# Fitting an antibody to an archaeal phosphoribosyltransferase domain

A surface that mixes hydrocarbon with charge poses a chemical problem: covering its nonpolar groups is favorable, but stripping water from their polar neighbors is costly unless they find new partners. This site, formed by a helix, a strand and nearby loops, belongs to a phosphoribosyltransferase domain-containing protein from unclassified Candidatus Altiarchaeales. The binder is an antibody Fv. All structures and binding outcomes here come from computed models rather than measurements.

Target sequence: MRKKITAKLKSWTGIREACDKIGGKIINSGYKPDIIIAVARGGLVPAMNLSDILGIKDLVSIQVEHWGKTAEKDAKAKLKYNIDIFLPGRKVLIADDISDTGESFEVACEFIKNLNPGEIKTAAIHYVKTSRFKPDFYAETVDRTDEFIWIVYPWNIIEDTINLIEKLNISYSDTNKIKRELKENYGFIVDEKTLEKITAEMRRRC

Starting Fv: VH: QVQLQQPGAEVVKPGASVRLSCKASGYTFAKRLMNWVKQRPGQGLEWIGNIHPRYSYVNHNEKFKSKATLTADTSSSTAYMQLSSLTSDDSAVYYCARTDPPLLALDYWGQGTTLTVSS VL: DVQMTQSPASLSVSVGETVTITCRASENVRISLAWYQQKQGKSPQLLVYAVDSLAAGVPSRFSGSGSGTQYSLKINSLQSEDFGSYYCQHAYGGKFTFGSGTKLEIK

The predicted pose of the binder on its target:
Amino acid sequence: MRKKITAKLKSWTGIREACDKIGGKIINSGYKPDIIIAVARGGLVPAMNLSDILGIKDLVSIQVEHWGKTAEKDAKAKLKYNIDIFLPGRKVLIADDISDTGESFEVACEFIKNLNPGEIKTAAIHYVKTSRFKPDFYAETVDRTDEFIWIVYPWNIIEDTINLIEKLNISYSDTNKIKRELKENYGFIVDEKTLEKITAEMRRRC
Amino acid sequence: QVQLQQPGAEVVKPGASVRLSCKASGYTFAKRLMNWVKQRPGQGLEWIGNIHPRYSYVNHNEKFKSKATLTADTSSSTAYMQLSSLTSDDSAVYYCARTDPPLLALDYWGQGTTLTVSS
Amino acid sequence: DVQMTQSPASLSVSVGETVTITCRASENVRISLAWYQQKQGKSPQLLVYAVDSLAAGVPSRFSGSGSGTQYSLKINSLQSEDFGSYYCQHAYGGKFTFGSGTKLEIK
């Protein structure tokens, strides 16, 4: 039983609107964070937007590195770099783009708890319903019961589109064919100018 | 080349206090938690507490909160643990050990100081 | 506080055997499970971190595994220098907890 893949491209405007929704939820909850921690890389975008929306100027990033032999289900992850920051007594908001398996949030929360914060809450743009980690605040849920929904964020469009093209196993030289096949196989609509940049990058990597 | 230097032995009388030292080199002392660990003869490892040298923030195992006082001197890169009201139960080897925050583990250990509380 | 129960407490084995030591946590442990080796009369040394990652210089005959509340350290083809005590460790809230230890003795 193979699930159909549906790729959904998100716009920068749509991302800001999602962050406004998350910010509203945080304000309405009464939670007043005094520092935002972005889980790099994808968490940088919602963290920056929430920094603006909530008026929180203290923002740092951490990077979670995934490695080990159990990468798909029980992937091992750790903080990539040391961080020297004072968190005792502070109200922390941890932001990422998506809670997919939930592992990045689990790792980030465990690490930050070891810096003795006063309180931790979490935010993501998307919450996949099967994730092991439900963020305290999110804009949308993703339901993968009937099909695999692949969220393509604007900051991942090159890499994600290359991966989708490679799954089709077709020639890079015919941009019109690639565009048609992405739409037919994944419902993925990308403009020709963007696709030309992506295929040029694929050729440069070869 | 990370090194944590501890005195080899200390002998003290019951009821006294002692200050154990741990001199660090080969890394930025102020940026890493320094831990203290107790091991009685023939027994396991027991975490006492740690200190963040830059911020002087201390975490204690509650068992040791009244027994051990942790301090640090960033100018000399030295961590200290003062043990008060010494009894024979305090006779043990005491290690200092550095936390590696990305690993959440104690990556470098001192040689240990053997404390003997004896009349 | 997470309690760490380690088994066996001691084990007599011969060189060349394969050994498995277990550590059971009272709560789900995610990323902060480490293993230490302590040879008689010496300081403990970090052996495994993040459940299954070998510290620098540690031979590949050592391996860590586990998830949730149960974790294991495996030593394949035990060598004479592997005898000593082994401790698991968890970190939570800036605090550390050691397991009770496993003494590995030559048979």
């Amino acid at each position: 039983m193979r699930k159909k893949i549906t790729a959904k491209l998100k716009s920068w405007t749509g991302i800001r609107e999602a962050c406004d929704k998350i910010g509203g939820k945080i304000i309405n909850s009464g939670y007043k964070p005094d520092i935002i921690i972005a889980v790099a890389r994808g968490g940088l975008v919602p963290a920056m937007n929430l920094s603006d929306i909530l008026g929180i100027k203290d923002l740092v990033s951490i990077q979670v590195e995934h490695w080990g032999k159990t990468a798909e289900k029980d992937a091992k992850a750790k903080l990539k770099y040391n961080i020297d920051i004072f968190l005792p007594g502070r109200k922390v908001l941890i932001a990422d783009d998506i809670s997919d398996t939930g592992e990045s949030f689990e790792v980030a929360c465990e690490f930050i708890k070891n810096l003795n914060p006063g309180e931790i809450k979490t935010a993501a743009i998307h919450y996949v319903k099967t994730s092991r980690f439900k963020p305290d605040f999110y804009a949308e849920t993703v339901d993968r019961t009937d099909e695999f929904i692949w969220i393509v964020y604007p900051w991942n469009i090159i890499e994600d589109t290359i991966n989708l093209i490679e799954k089709l196993n077709i020639s890079y030289s015919d941009t019109n064919k690639i565009k048609r096949e992405l739409k037919e196989n994944y419902g993925f609509i990308v403009d020709e100018k963007t696709l030309e940049k992506i295929t040029a990058e694929m050729r440069r990597r070869c | 080349q990370v090194q944590l230097q501890q005195p080899g032995a200390e002998v003290v009388k019951p009821g006294a206090s002692v200050r154990l030292s741990c001199k660090a080199s080969g890394y930025t002392f102020a940026k890493r938690l320094m831990n203290w660990v107790k091991q009685r003869p023939g027994q396991g490892l027991e975490w006492i507490g740690n200190i963040h040298p830059r911020y002087s923030y201390v975490n204690h195992n509650e068992k040791f909160k009244s027994k051990a006082t942790l301090t640090a001197d960033t100018s000399s890169s030295t961590a200290y643990m003062q043990l008060s009201s010494l009894t024979s139960d305090d006779s043990a080897v005491y290690y200092c050990a550095r936390t590696d925050p990305p690993l959440l583990a104690l990556d470098y250990w001192g040689q240990g100081t053997t404390l003997t509380v004896s009349s | 506080d997470v309690q760490m129960t380690q088994s066996p407490a001691s084990l007599s084995v011969s060189v060349g055997e394969t050994v498995t030591i277990t550590c059971r946590a009272s709560e789900n442990v995610r990323i902060s499970l480490a293993w230490y080796q302590q040879k008689q009369g010496k300081s403990p040394q970090l052996l495994v971190y993040a459940v299954d990652s070998l510290a620098a210089g540690v031979p590949s005959r050592f391996s860590g595994s586990g998830s949730g509340t149960q974790y294991s350290l495996k030593i394949n083809s035990l060598q004479s220098e592997d005898f000593g005590s082994y401790y698991c460790q968890h970190a939570y809230g800036g605090k550390f907890t050691f397991g009770s230890g496993t003494k590995l003795e030559i048979k």

Numbering is sequential along each chain. Antibody residues are marked HC (heavy chain) or LC (light chain), and unmarked residues are the target's. Each variant is compared with the parent sequence, the best design up to that point.

## 1. HC L103V/LC D52S

The HC L103V/LC D52S variant is predicted to be far less able to bind. In the parent, LC D52 lies against K76, while HC L103 has no stable target contact. Serine removes a charge complementary to that lysine, but the variant has no reliable pose, so the cause remains open.

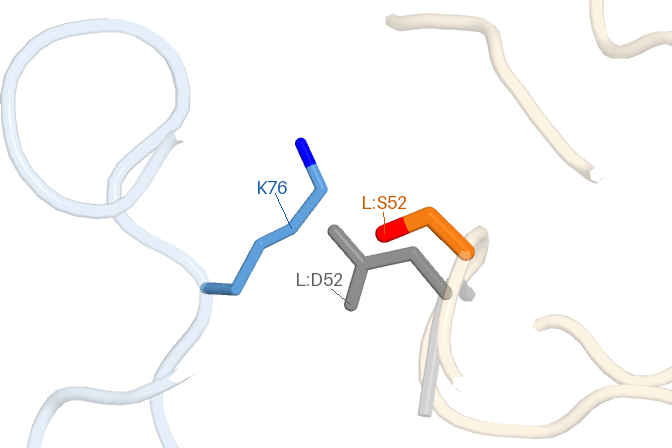
LC D52S is shown near K76, with the old side chain gray, the new one orange and target residues blue. The close-ups each come from a single predicted structure, whose polar contacts are dashed; the description keeps to bonds found in a majority of the models.

## 2. HC Y57G/LC I31L

Next is HC Y57G/LC I31L, modeled as a much looser binder than the parent, with no dependable placement. Glycine removes the ring that covers F86 and P88. Leucine shifts the branching of LC I31, which meets V107 and E110 on the helix. Either change could spoil the fit.

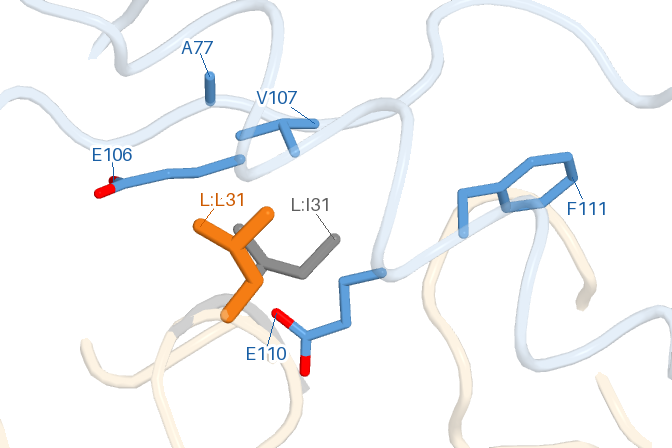
LC I31L, overlaid on the parent's pose, is shown with V107, E110 and F111.

## 3. HC P102H/LC S53M

Under HC P102H/LC S53M, predicted binding is far worse. The parent's HC P102 rests against L79, Y81 and N82, and LC S53 against W67. Both replacements add bulk and may crowd these contacts, although the complex is too uncertain to confirm this.

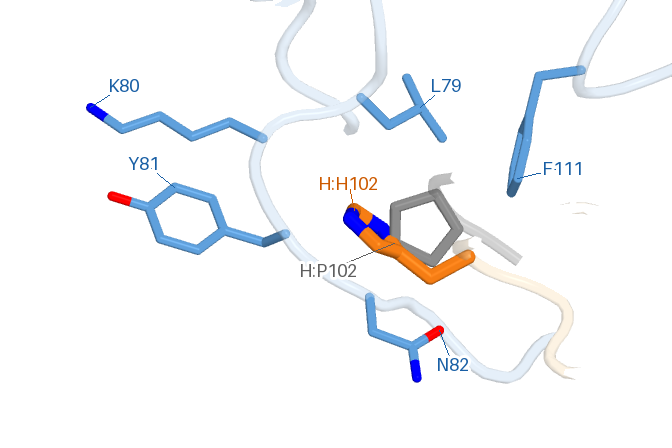
HC P102H is shown beside L79, Y81 and N82.

## 4. HC P101Y/LC Y92D

The HC P101Y/LC Y92D variant is expected to bind better and becomes the parent. In CDR-H3, proline touches N82 and F111. Tyrosine reaches L79, I83, F111 and L115 and hydrogen-bonds to the F111 backbone, a plausible fit for a nonpolar ring with a polar tip. LC D92 preserves the backbone hydrogen bond to N114.

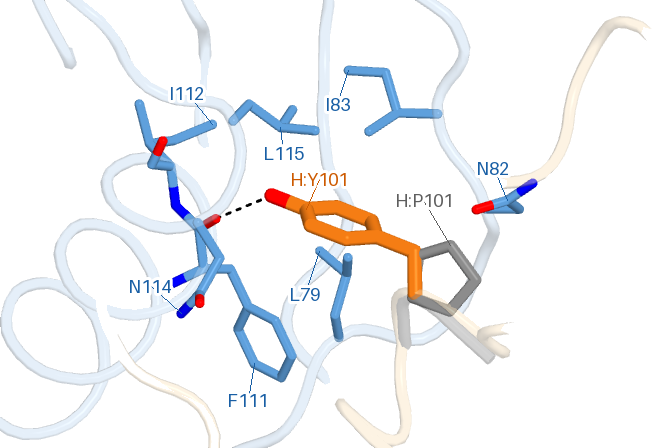
HC P101Y is shown among L79, I83, F111 and L115.

## 5. LC A50L/G93Y

LC A50L/G93Y gives a tighter predicted binder, and both replacements carry forward. Leucine reaches K78 and F111, where alanine has no lasting contact. Tyrosine lies along K113 while retaining backbone hydrogen bonds to N114 and N116. The added packing apparently outweighs lost hydrogen bonds to E110 and K78.

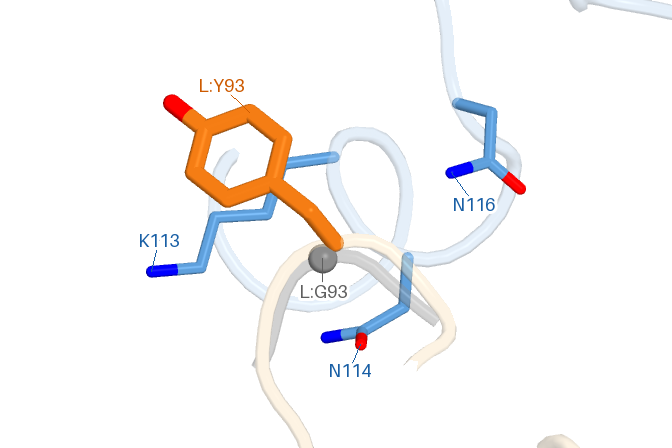
LC G93Y is shown with K113, N114 and N116.

## 6. HC Y57R/LC Y49I

Under HC Y57R/LC Y49I, computed binding is much worse, and no credible pose emerges. Arginine substitutes a charged group for the ring over F86 and P88, while the framework residue LC Y49 only grazes K78 in the parent. Together with variant 2, this suggests that HC Y57 matters, though neither isolates it.

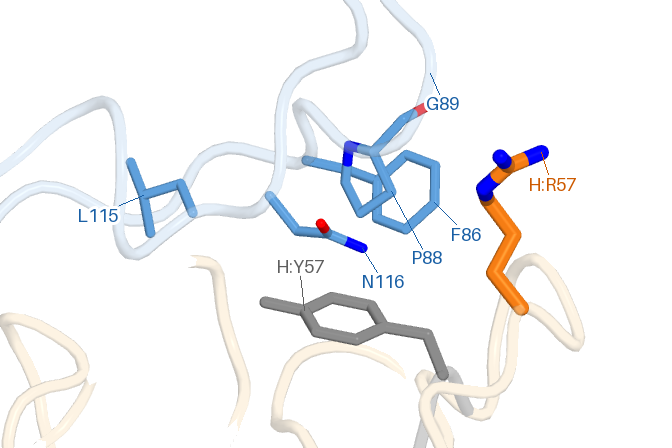
HC Y57R is shown near F86 and P88.

## 7. HC Y101N/LC D92Y

The HC Y101N/LC D92Y variant is predicted to be less able to bind. Asparagine still touches F111 but gives up L79, I83, L115 and the hydrogen bond. Restoring LC Y92 removes a salt bridge that the aspartate now makes with K113. Other residues also lose contact with F111, so both packing and charge pairing probably suffer.

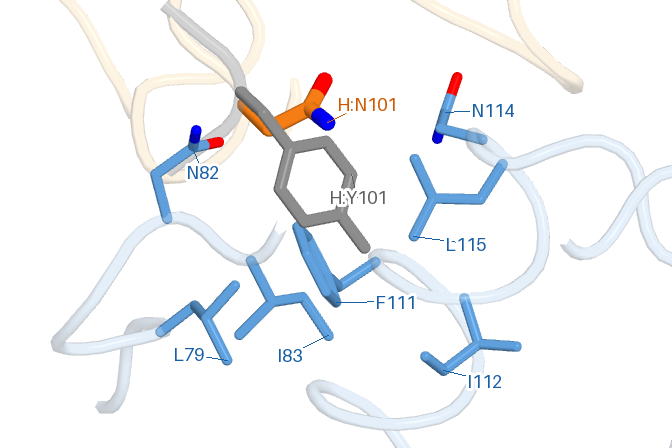
HC Y101N is shown among L79, I83, F111 and L115.

## 8. HC N59Y/LC D92E

HC N59Y/LC D92E yields a looser binder in the model. HC Y59 touches N116 but lacks the asparagine's hydrogen bond. LC E92 keeps the backbone bond to N114, yet loses the K113 salt bridge. The right charge may not suffice when the side chain is one carbon longer.

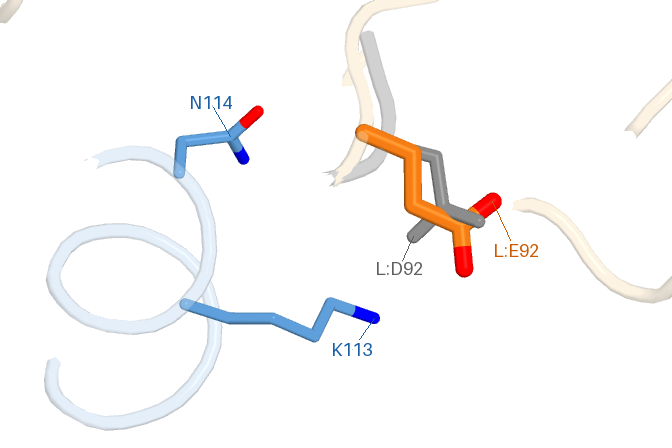
LC D92E is shown beside K113 and N114.

## 9. HC P102G/LC L50A

Under HC P102G/LC L50A, expected binding is worse. Glycine surrenders proline's contact with L79, and alanine no longer reaches K78 or F111. Neighboring HC Y101 also loses L79 and I83. New contacts with N82 seem insufficient to repay the lost nonpolar packing.

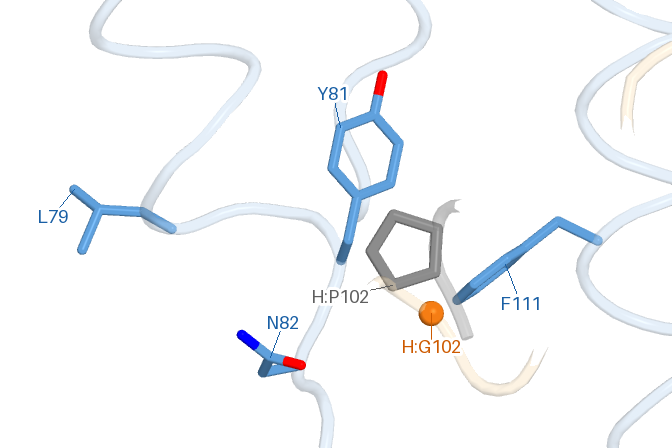
HC P102G is shown with L79, N82 and F111.

## 10. LC L50D/A91P

The LC L50D/A91P variant is predicted to bind far less well and cannot be placed reliably. Aspartate might pair with K78, but it replaces a leucine that also covers F111. Proline constrains the CDR-L3 backbone where alanine brushes N114. Either buried charge or loop distortion could be responsible.

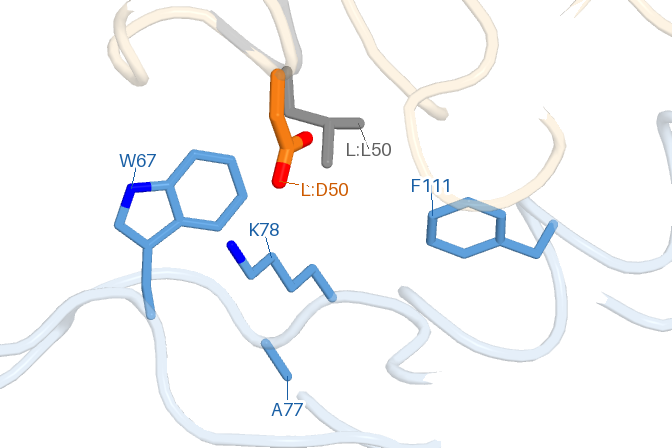
LC L50D, superimposed on the parent's pose, is shown near K78 and F111.

## 11. HC Y55A/LC S53T/LC G94E

HC Y55A/LC S53T/LC G94E is modeled as a much looser binder, without a trustworthy pose. Alanine removes the ring against I85 and F86. Glutamate adds bulk and charge where glycine's backbone bonds to N114. LC S53 has no persistent contact to lose, making the other two replacements likelier causes.

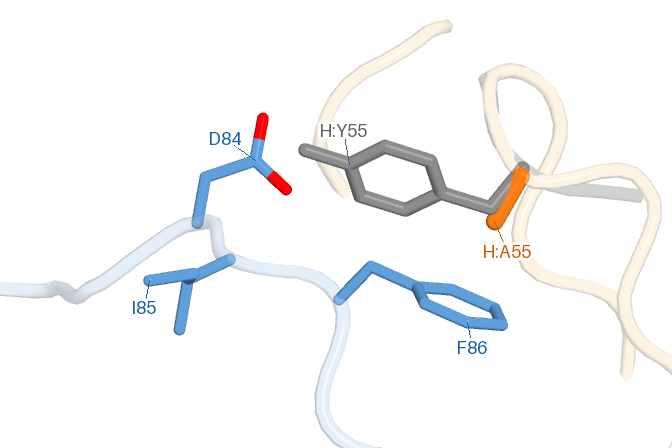
HC Y55A, overlaid on the parent's pose, is shown with D84, I85 and F86.

## 12. HC L104F/LC A91I

Under HC L104F/LC A91I, predicted binding is worse. Phenylalanine keeps leucine's contact with F111 but trades N114 for E110, while isoleucine presses closer to N114 than alanine does. LC I31 and LC L50 lose F111, and LC D92 loses its bond to N114. The extra bulk may displace well-placed neighbors.

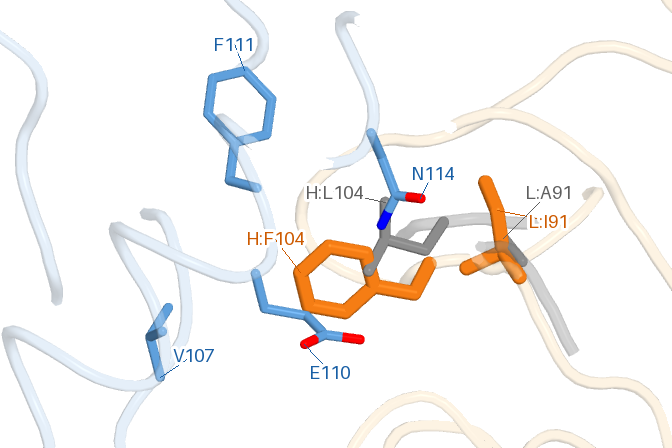
HC L104F and LC A91I are shown with E110, F111 and N114.

## 13. HC Y55W/D100E/P102L

The HC Y55W/D100E/P102L variant is expected to bind better and becomes the parent. Tryptophan adds D84 to tyrosine's contacts with I85 and F86. Glutamate hydrogen-bonds to N82, where the shorter aspartate has no steady partner. Leucine keeps proline's contacts with L79 and N82 and adds Y81. Each extends coverage of this loop, and their contributions cannot be separated.

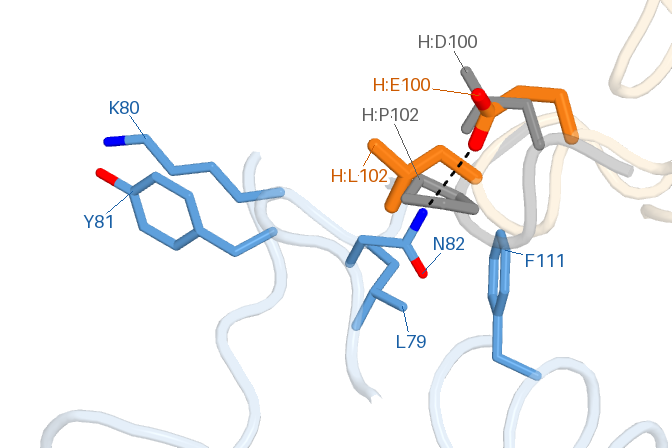
HC P102L and HC D100E are shown with L79, Y81 and N82.

## 14. HC N59D/HC E100Q/LC V29I

HC N59D/HC E100Q/LC V29I gives a far looser predicted binder with no convincing pose. Aspartate introduces charge near N116, and glutamine neutralizes the partner of N82. LC V29 only skims E110 in the parent. These contacts do not explain so large a loss from such conservative replacements.

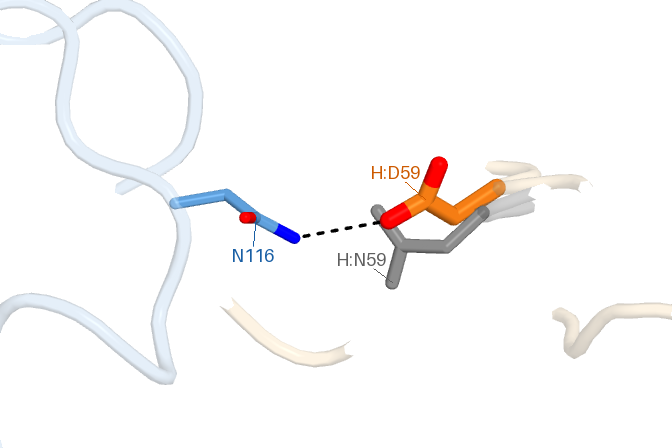
HC N59D is shown beside N116.

## 15. HC L102S/LC S53R

Under HC L102S/LC S53R, computed binding is worse. HC S102 makes a backbone hydrogen bond to N82 but loses leucine's packing with L79 and Y81. Arginine contacts W67 more fully than LC S53 does, yet brings positive charge near K78. LC R30 also loses its E110 salt bridge. Reduced packing and poorer charge pairing may both contribute.

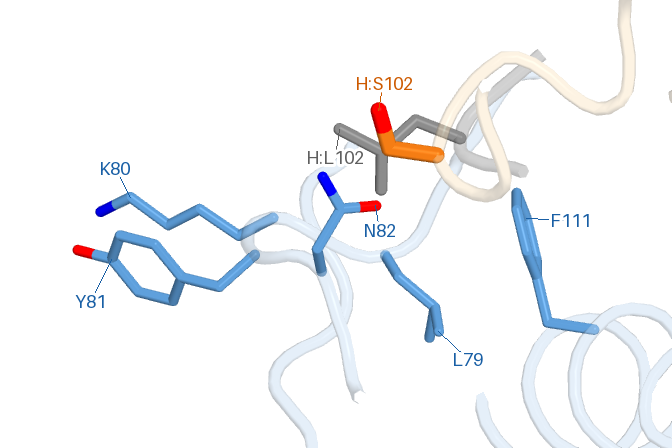
HC L102S is shown with L79, Y81 and N82.

## 16. HC N59Y/Y101R

The HC N59Y/Y101R variant is predicted to be much less able to bind. HC Y59 increases contact with N116. Arginine hydrogen-bonds to N82 and touches L115 but abandons L79, I83 and F111. Since HC N59Y accompanies a smaller loss in variant 8, arginine's mismatch with this nonpolar patch is the likelier cause.

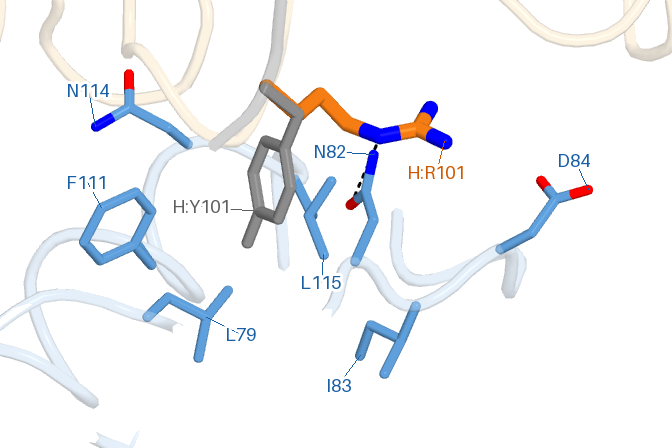
HC Y101R is shown among L79, N82, I83, F111 and L115.

## 17. HC K31H/LC Y93S

HC K31H/LC Y93S is modeled as binding about as tightly as the parent, which is retained. Histidine makes less contact with D84 than lysine does. Serine gives up the packing against K113 but keeps the backbone bonds to N114 and N116, suggesting that the main chain matters more here than the ring.

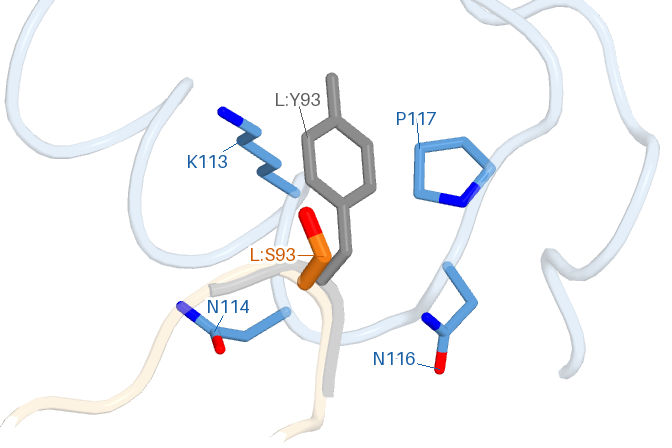
LC Y93S is shown with K113, N114 and N116.

## What the target asks of a binder

Variant 13 is the best design overall, with a confidently modeled interface and far better predicted binding than the starting Fv. It carries HC Y55W/D100E/P101Y/P102L and LC A50L/Y92D/G93Y.

Final Fv: VH: QVQLQQPGAEVVKPGASVRLSCKASGYTFAKRLMNWVKQRPGQGLEWIGNIHPRWSYVNHNEKFKSKATLTADTSSSTAYMQLSSLTSDDSAVYYCARTEYLLLALDYWGQGTTLTVSS VL: DVQMTQSPASLSVSVGETVTITCRASENVRISLAWYQQKQGKSPQLLVYLVDSLAAGVPSRFSGSGSGTQYSLKINSLQSEDFGSYYCQHADYGKFTFGSGTKLEIK

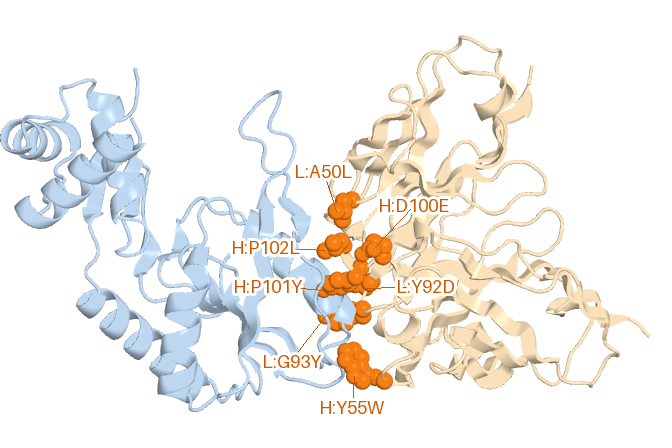
The final complex shows the target in pale blue, the binder in pale orange and side chains changed from the start as orange spheres.

The predictions favor close coverage of the nonpolar patch formed by L79, I83, F111 and L115. Tyrosine at HC 101 occupies it, flanked by leucines at HC 102, HC 104 and LC 50. Aromatic rings at HC 55 and HC 57 cover the loop around F86.

Around this core, the models favor well-placed polar partners: HC E100 for N82, HC R54 for D84, LC R30 for E106 and E110, LC D52 for K76, and LC D92 for K113. The backbone of LC 92–94 hydrogen-bonds to N114 and N116.

Because replacements are tested together, the lessons for single positions remain inferences. The predictions disfavor small or charged substitutes for the core rings and leucines, added bulk at HC 104 and LC 91, positive charge beside K78, and changes likely to distort CDR-L3.